Mutating a nanobody against formylmethanofuran dehydrogenase subunit D

The starting design was a nanobody modelled with all three of its binding loops, the CDRs, against subunit D of an archaeal formylmethanofuran dehydrogenase. Every structure and binding outcome described here came from computation, with no experimental measurement behind it.

Target sequence: MRVTIVTFRDIFQSEVQEVDRFGEDYRRMSAVVFLDKSDAAKAGIKDGSNVLVESDNGRVVVVARISDDAHPGLAFMPNSPWSNRLVPAETDDTRIPSYKSISATVSVTDDKVPTVEDLLRELVS

Starting nanobody: QLQLVESGGGLVQAGGSMRLSCAASRNTVGYTMGWHRQAPGKQRELVAKIYLDVTGYADSVKGRFTISRDNTKNTVYLQMNSLKVEDTAVYYCAAVSYLNGRLYWGQGTQVTVSS

Computed backbone of the complex, before any changes:
């Protein structure tokens, strides 16, 4: 299923990151994608399912949550190490803003949601 | 368009317990839900918040109050134990939209703790 993903930043997410960015609380609030109910139904995605999100720049497994504030064709993700897997890496010494809109596909998976450690290991390797 | 309705307030003796409820008019998945309170002559203050299953508390209520949610009922709860006279206030349910940070408030429910 193809969607446009819009990333957002949340103050509570930032507070939890400062306390323990490797902790389960940060992962649980950050490794999510909010989907429209009709889009989720068409793709066979249930609330709380693991989903593979794939863009031209990478892929990541996150938890799908069904939200009334999402819209058909639009999905929402917190700005985080998980959503950063879907955007281009910064390639120069200027501070380029993160992408706010990402074309991606979303599909059901049995794969596990990565930890922060898993994401970091993949970058170094 | 999001409406929040609090209930469960009233009079309780110090040391007692009370549970507040906040019913939302629609699904609030992705919202940060919270409880704030305002005592007479004081500023409104955050008491507790919840985002998905992650919670945060004001220091003054840690260990005594518990926020929780039931998404099947679009309802957020505040369980208040070991109540003190200082907990006397109007308690407000609040919701913050993840889309634009818009803040929604309920009308409030009075909690009065007598000694």
């Amino acid at each position: 299923m193809r969607v446009t993903i819009v990333t957002f930043r949340d103050i509570f997410q930032s507070e939890v990151q400062e306390v323990d960015r490797f902790g389960e609380d940060y992962r649980r609030m950050s490794a999510v994608v909010f989907l429209d109910k009709s889009d989720a139904a068409k793709a066979g995605i249930k609330d709380g399912s693991n989903v593979l999100v794939e863009s031209d720049n990478g892929r990541v497994v996150v938890v799908a949550r069904i939200s009334d504030d999402a819209h058909p064709g639009l999905a929402f993700m917190p700005n985080s190490p998980w959503s950063n897997r879907l955007v281009p890496a910064e390639t120069d010494d200027t501070r380029i803003p993160s992408y706010k809109s990402i074309s991606a596909t979303v599909s059901v998976t049995d794969d596990k949601v990565p930890t922060v450690e898993d994401l970091l290991r993949e970058l170094v390797s | 368009q999001l409406q929040l309705v609090e209930s469960g307030g009233g009079l309780v003796q110090a040391g007692g317990s009370m549970r507040l409820s906040c019913a939302a008019s629609r699904n609030t998945v992705g919202y940060t839900m919270g409880w704030h309170r305002q005592a007479p002559g004081k500023q409104r203050e955050l008491v507790a918040k919840i985002y998905l299953d992650v919670t945060g508390y004001a220091d003054s209520v840690k260990g005594r109050f518990t926020i929780s949610r039931d998404n099947t009922k679009n309802t957020v709860y505040l369980q208040m134990n070991s109540l003190k006279v200082e907990d006397t206030a109007v308690y407000y349910c609040a919701a913050v939209s993840y889309l634009n940070g818009r803040l929604y408030w309920g009308q409030g429910t009075q909690v009065t703790v007598s000694s």

Residues are numbered sequentially along each chain, without an antibody numbering scheme. In CDR1, Arg26, Asn27 and Tyr31 made polar contacts with the target's acidic loop at Asp68 and Asp69, while the binder's Val29 lay against target Phe34. In CDR2, Tyr51 and Val54 covered the target's helical Phe12 and Met29, and the binder's Lys49 and Asp53 formed salt bridges with target Glu15 and Arg28, respectively. From CDR3, Tyr98 and Leu99 reached the aromatic surface around target Phe76. This design was the first baseline, and a variant replaced the baseline only by ranking above it.

Once Arg26His and Tyr98Arg were made, the predicted interaction with the target stayed about as it was in the baseline. His26 gave up the salt bridge to target Asp69. Arg98 left the target's Phe8, Phe34 and Phe76 to form salt bridges with its Asp10 and Glu15, and the pose shifted, with binder Tyr31 losing its hydrogen bond. Gains and losses may have cancelled, and neither mutation was kept.

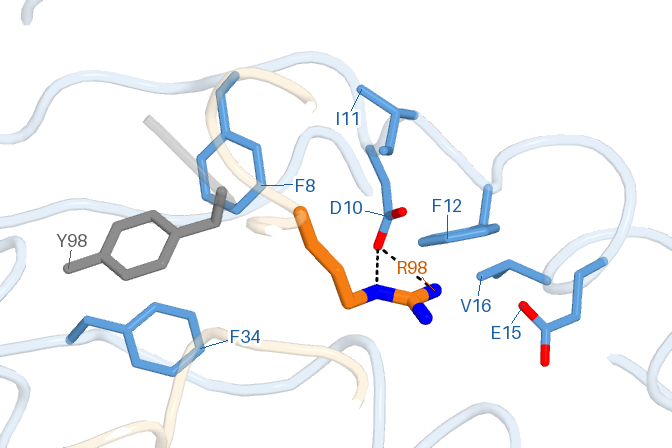
Tyr98Arg near target Asp10, Phe12 and Glu15, with the old side chain in gray, the new one in orange and target residues in blue. Only one of the repeated predictions is pictured each time, with dashes for its possible hydrogen bonds; a bond that most other predictions lack is treated as absent in the text.

Judged against the baseline, the design with Val29Gln and Lys49Phe had a far looser predicted hold on the target. It could not be placed reliably, so its contacts were unknown. The mutations removed a nonpolar partner of target Phe34 and the charge that paired with target Glu15, and either loss could have mattered.

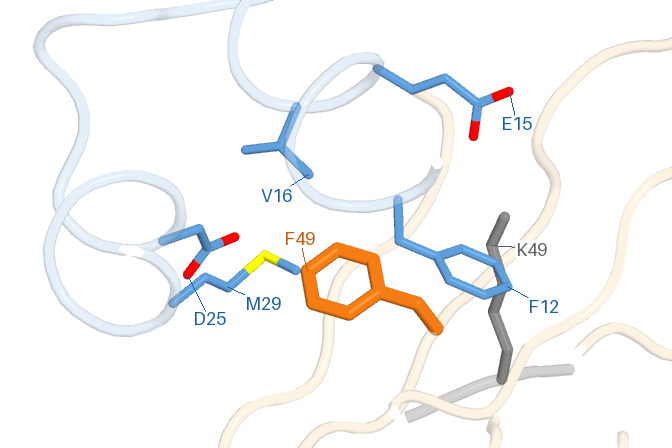
Lys49Phe with target Phe12, Glu15 and Val16.

Val54Ile on its own conferred greatly diminished predicted binding. Valine had rested against target Phe12, Asp25 and Met29, whereas the variant had no dependable pose. Isoleucine is only one carbon larger, so space may have been tight in this version of the binder, though no contacts were available to confirm it.

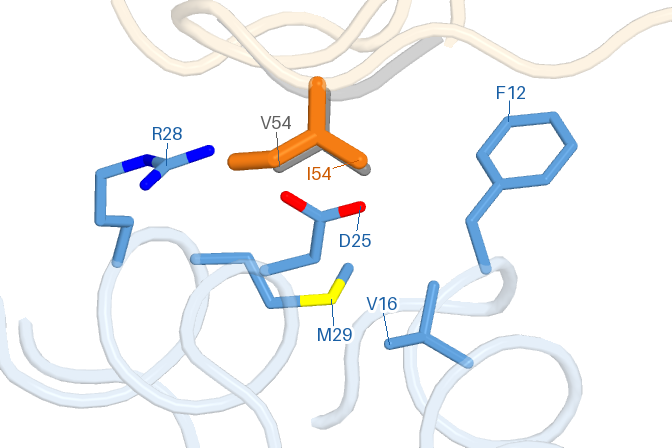
Val54Ile with target Phe12, Asp25 and Met29.

For the design with Met33Val and Tyr98Gly, the interface was predicted to bind better. Binder position 33 made no lasting contact before or after. Glycine surrendered the tyrosine's broad packing and its hydrogen bond to target Ser67, and only grazed target Phe8, Arg9 and Asp10. The contacts did not explain the gain, and neither mutation could be credited alone. Both entered the baseline.

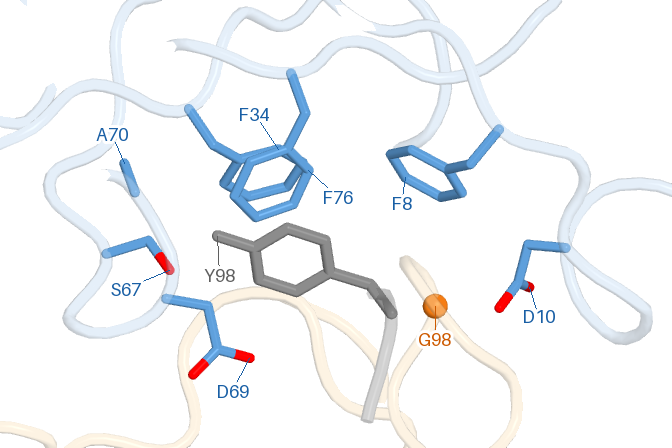
Tyr98Gly with target Phe8, Phe34, Ser67 and Phe76.

Predicted affinity after Thr32Val stood below that of the new baseline. Replacing a hydroxyl with a methyl turned a glancing contact with target Phe12 into packing. However, binder Val54 lost its contact with that ring, and binder Val29 lost its backbone hydrogen bond to target Ser67. These losses apparently outweighed the gains, which included a hydrogen bond from binder Tyr51 to target Asp10.

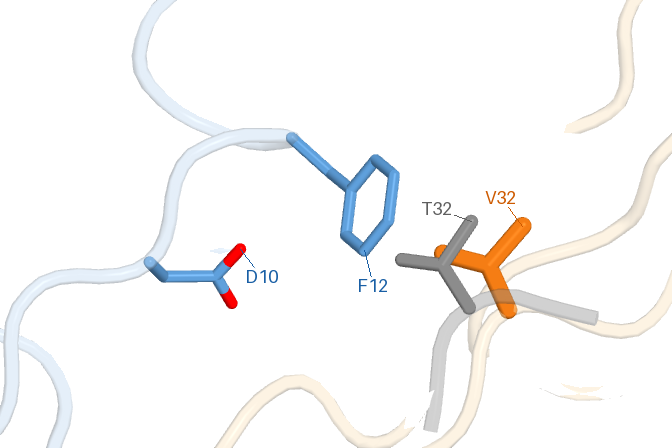
Thr32Val with target Asp10 and Phe12.

After Gly30Tyr and Lys49Tyr, the binder showed a large loss in computed affinity, and no reliable pose emerged. A bulky ring replaced a glycine that had just brushed target Phe34, and the salt bridge to target Glu15 was again removed. That repetition suggested the lysine mattered, although it had not been changed alone.

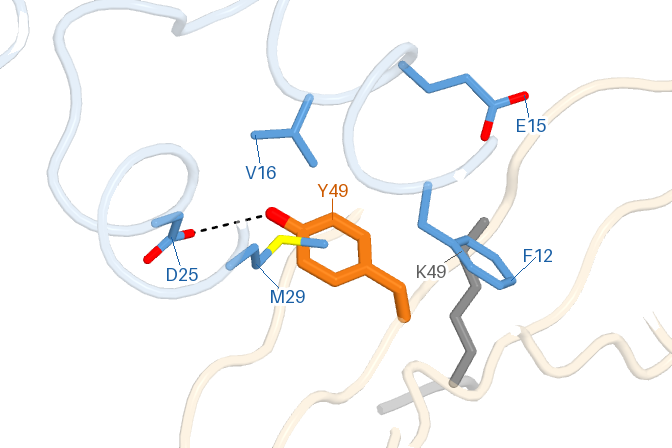
Lys49Tyr with target Phe12, Glu15 and Val16.

Once Asp53Asn and Val54Thr were made, the predicted interaction was severely undermined, and the binder's placement became uncertain. Both mutations roughly preserve shape while changing chemistry. Asparagine lacks the charge that paired with target Arg28, and threonine brings a hydroxyl to a position that had faced the target's nonpolar Phe12 and Met29.

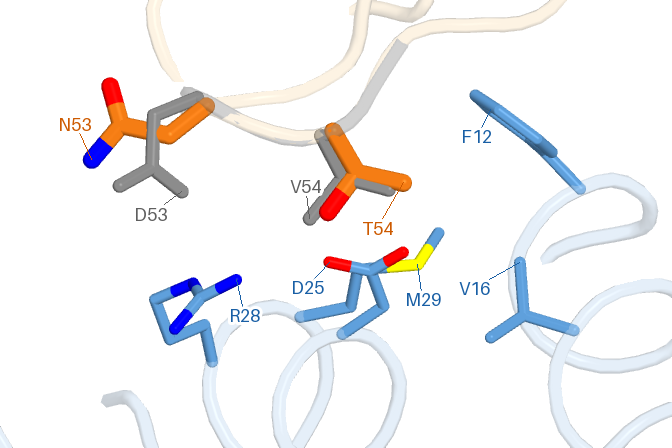
Val54Thr and Asp53Asn with target Phe12, Asp25, Arg28 and Met29.

Judged against the baseline, the design with Asn27Ile and Val54Tyr had a much looser modelled hold. Asn27 had lain against target Asp68, an unpromising neighbor for an oily isoleucine, and tyrosine may have been too large for the valine's place on the target helices. Without a trustworthy pose, both explanations remained guesses.

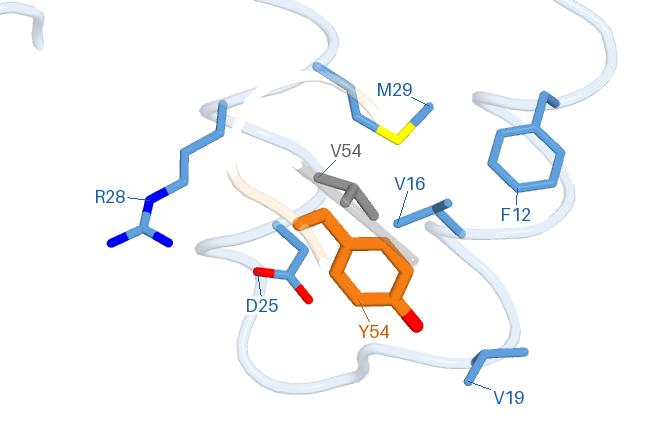
Val54Tyr with target Phe12, Val16, Asp25 and Met29.

Together, Val29Glu and Val54Gln conferred sharply diminished predicted binding, again with no settled pose. One valine had packed against target Phe34 and Ser67, the other against target Phe12, Asp25 and Met29. Longer polar side chains must shed water to occupy such sites, a cost that probably went unrepaid.

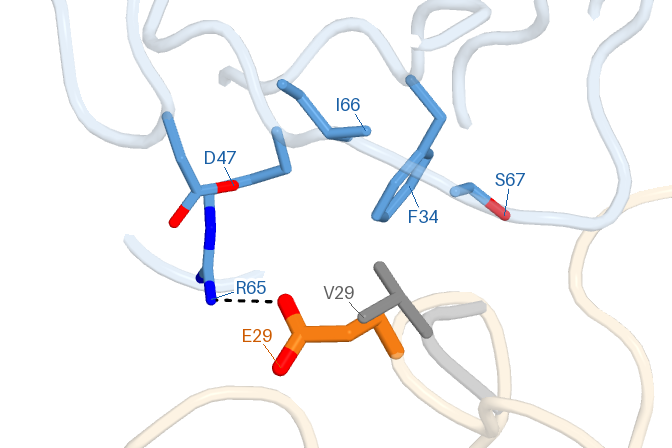
Val29Glu with target Phe34, Arg65 and Ser67.

For the Gly56Ile design, the interface was predicted to bind worse. Isoleucine packed against target Phe12, which glycine had only skimmed, but binder Val54 lost that ring. As with Thr32Val, the new contact seemed to displace a useful existing one.

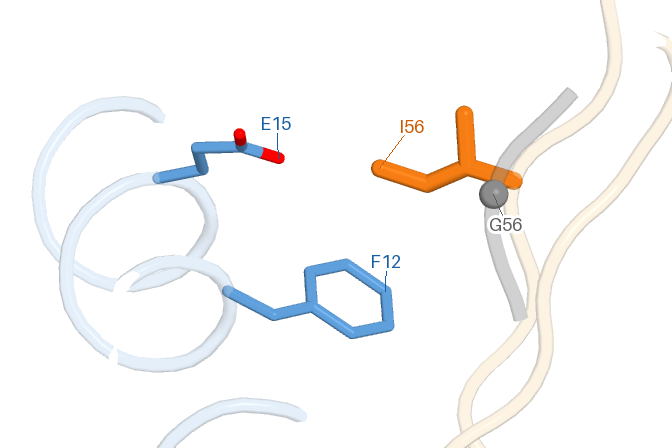
Gly56Ile with target Phe12 and Glu15.

Computed affinity after Val54Thr and Ser97Asp stood far below that of the baseline. Threonine kept the valine's target neighbors, Phe12, Asp25 and Met29, but offered them a more polar surface. Where serine had lightly touched target Asp69, aspartate put two negative charges close together. Repulsion and a poorly accommodated hydroxyl could each have contributed.

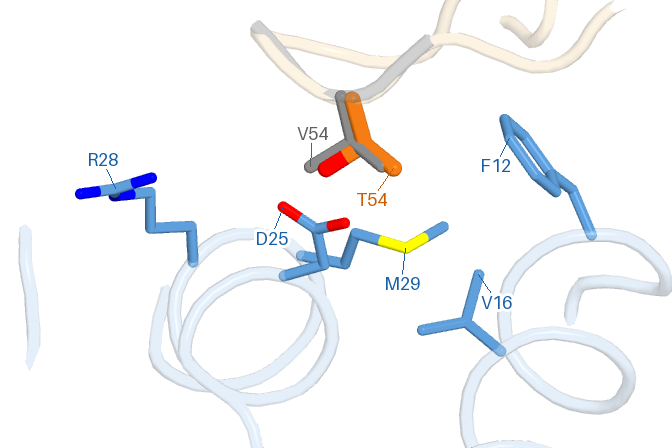
Val54Thr with target Phe12, Asp25 and Met29.

After Tyr51Met, the binder showed a gain in predicted affinity over the baseline. Both side chains lay against target Phe12 and Met29, so the gain came without new partners. The slimmer, flexible methionine perhaps fitted this nonpolar surface more comfortably than a rigid ring bearing a hydroxyl. Met51 joined Val33 and Gly98 in the baseline.

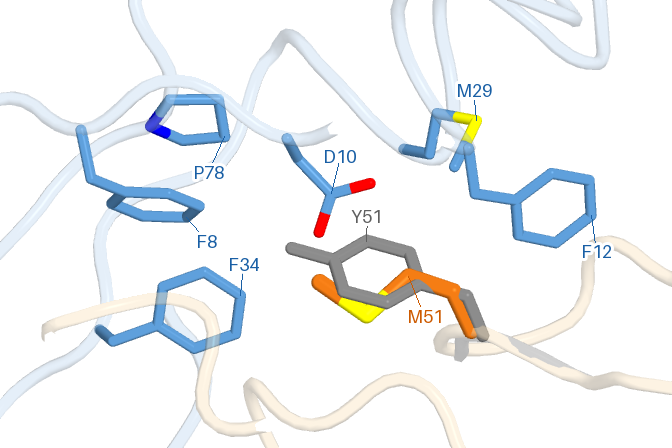
Tyr51Met with target Phe12, Met29 and Phe34.

Once Val54Ile was made on this baseline, the predicted interaction was roughly preserved. Isoleucine retained the valine's contacts and also reached target Arg28, with no clear benefit, so valine stayed. The same mutation had fared very badly in the starting design, which suggested that the intervening changes, possibly the nearby Met51, had made it tolerable.

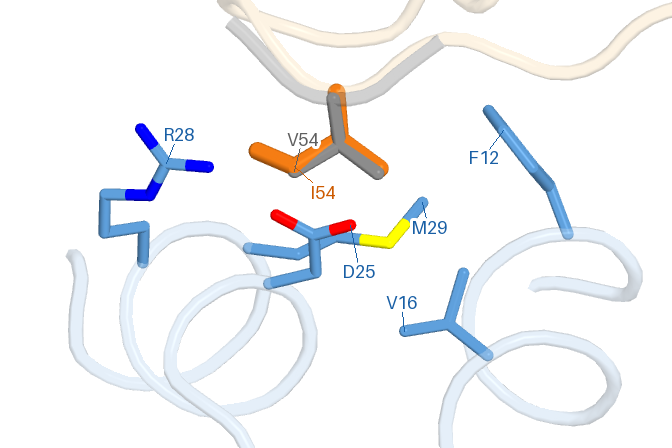
Val54Ile with target Phe12, Asp25, Arg28 and Met29.

Judged against the baseline, the design with Leu52Trp and Gly98Val had a far looser predicted hold. Leucine had nestled against target Val32, Phe34 and Arg65, and the larger tryptophan lost the first of these. Val98 added packing with target Phe8 and Asp10, and binder Leu99 gained contacts too. Added contact did not ensure a better fit, and either mutation might have been responsible.

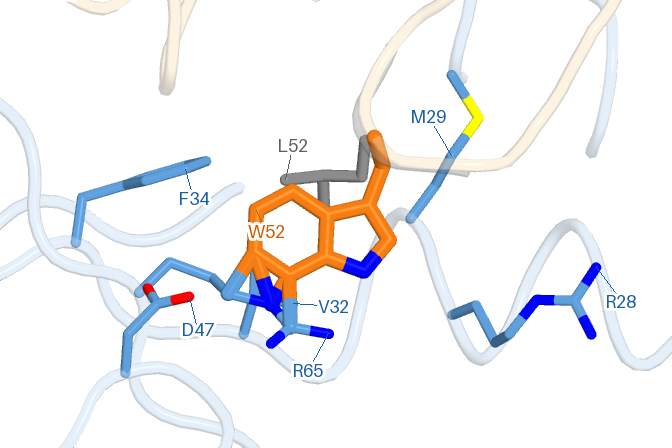
Leu52Trp with target Val32, Phe34 and Arg65.

Val54Leu conferred greatly diminished binding in the model. Leucine still met target Phe12, Asp25 and Met29, but binder Thr32 lost its packing with target Phe12, and binder Asn27 lost a hydrogen bond to the backbone of target Ile66. Leucine branches farther from the backbone than valine or isoleucine, and that shape may have nudged the rest of the interface out of position.

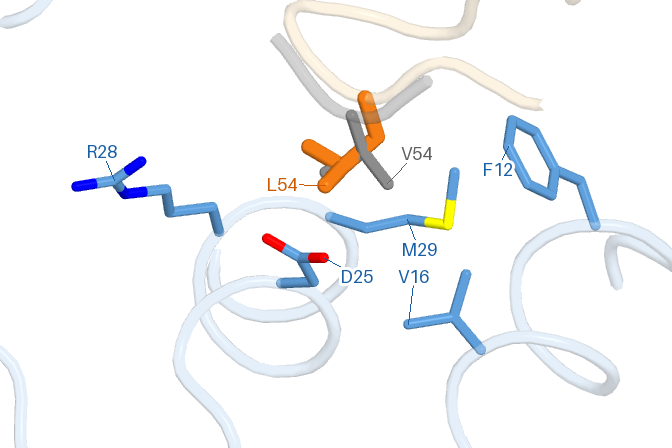
Val54Leu with target Phe12, Asp25 and Met29.

For the design with Leu52Lys and Gly56Ser, the interface was predicted to bind far worse, and no credible pose was found. In the baseline arrangement, lysine would have brought a positive charge beside target Arg65 and the nonpolar Val32 and Phe34. That was a plausible cause, though the serine near target Phe12 could not be excluded.

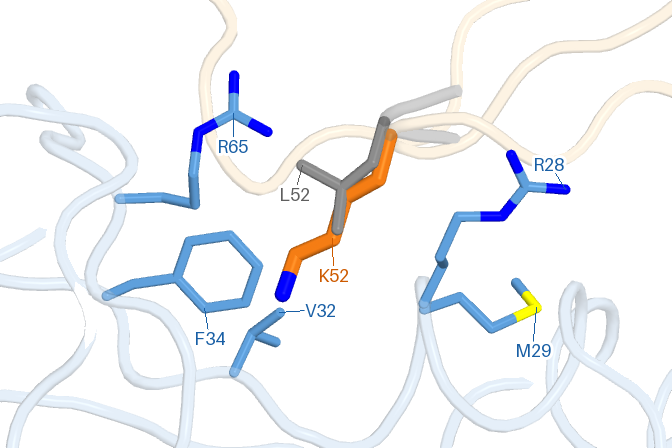
Leu52Lys, superimposed on the earlier design's pose, with target Val32, Phe34 and Arg65.

Predicted affinity after Gly30Leu and Val96Thr stood above that of the baseline. Where glycine had scarcely reached target Phe34, leucine packed against the target's Phe8, Phe34 and Phe76, the rings once covered by binder Tyr98. Binder Val29 lost its backbone hydrogen bond to target Ser67 but gained packing with target Arg65. Binder position 96 had no persistent contact either way, making leucine the likelier contributor, although it was not tested alone. Both mutations were carried forward.

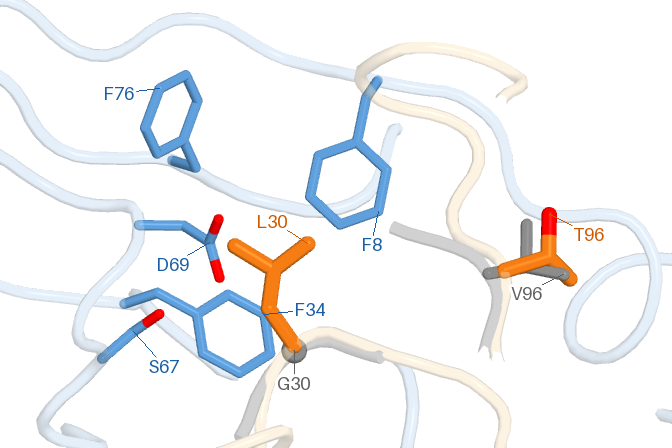
Gly30Leu and Val96Thr with target Phe8, Phe34 and Phe76.

After Val54Lys and Ser97Asn, the binder showed a steep loss in predicted affinity and could not be positioned with confidence. Ser97 had made only slight contact with target Asp10. Lysine might have seemed a partner for target Asp25, but the valine had also covered target Phe12 and Met29, which probably suited a long charged side chain poorly.

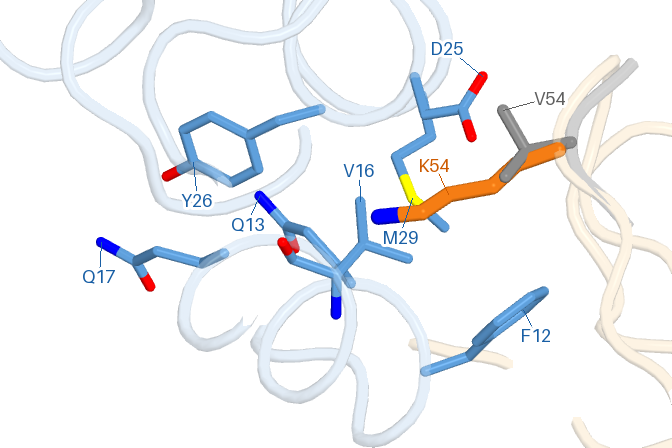
Val54Lys, superimposed on the earlier design's pose, with target Phe12, Val16, Asp25 and Met29.

Once Thr32Arg was made, the modelled interaction was badly undermined. Arginine kept the contact with target Phe12 and added a salt bridge to target Glu15. Meanwhile, the binder's Leu30, Lys49 and Leu52 lost packing with the target's Phe76, Phe12 and Val32, respectively. The new charge pair apparently could not repay that disruption, and threonine stayed.

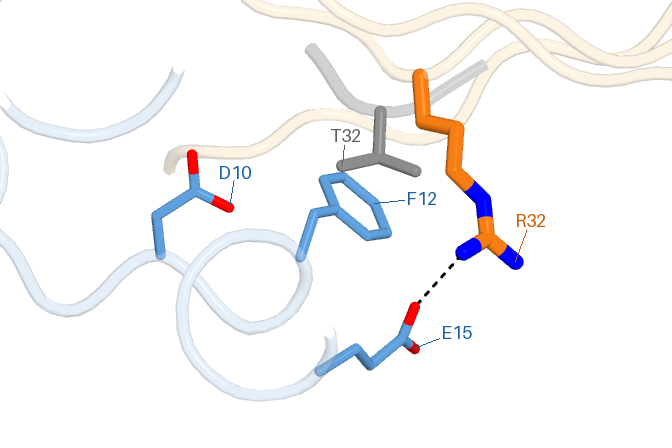
Thr32Arg with target Asp10, Phe12 and Glu15.

The best design overall carried Gly30Leu, Met33Val, Tyr51Met, Val96Thr and Tyr98Gly. Its predicted binding was far better than that of the starting design, and its interface was modelled with confidence.

Final nanobody: QLQLVESGGGLVQAGGSMRLSCAASRNTVLYTVGWHRQAPGKQRELVAKIMLDVTGYADSVKGRFTISRDNTKNTVYLQMNSLKVEDTAVYYCAATSGLNGRLYWGQGTQVTVSS

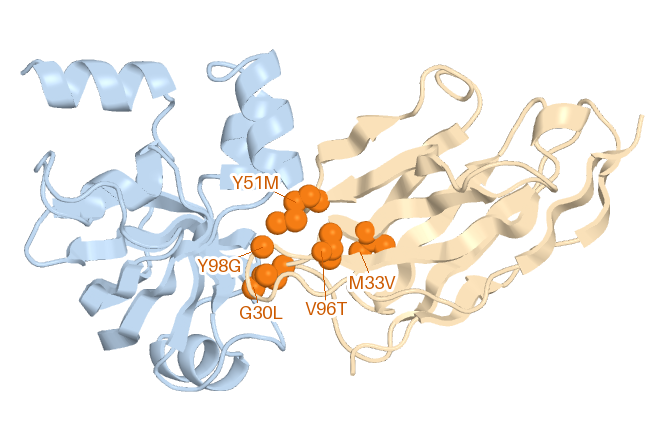
The whole final complex, with the target in pale blue, the binder in pale orange and side chains that differ from the start as orange spheres.

Against this target, the predictions favored moderately sized nonpolar side chains on two patches. On the target's strands, binder Leu30 and Leu99 covered the cluster formed by Phe8, Phe34 and Phe76, with binder Val29 and Leu52 alongside. On its helices, binder Met51 and Val54 covered target Phe12 and Met29. Polar contacts completed the interface, with the binder's Arg26, Asn27 and Tyr31 engaging the target loop at Asp68 and Asp69, and binder Lys49 pairing with target Glu15.

The predictions also favored keeping the binder's Thr32 and Gly56 small, and glycine at 98, though that position was only changed alongside others. Nothing tried surpassed valine at binder position 54, and only isoleucine matched it, in one background. Designs with polar or charged replacements at binder positions 29, 52 or 54, an aromatic in place of Lys49, or an acid beside target Asp69 all fared poorly, although that evidence came from paired mutations. The single mutations argued most clearly against adding bulk around target Phe12 at the expense of contacts already in place.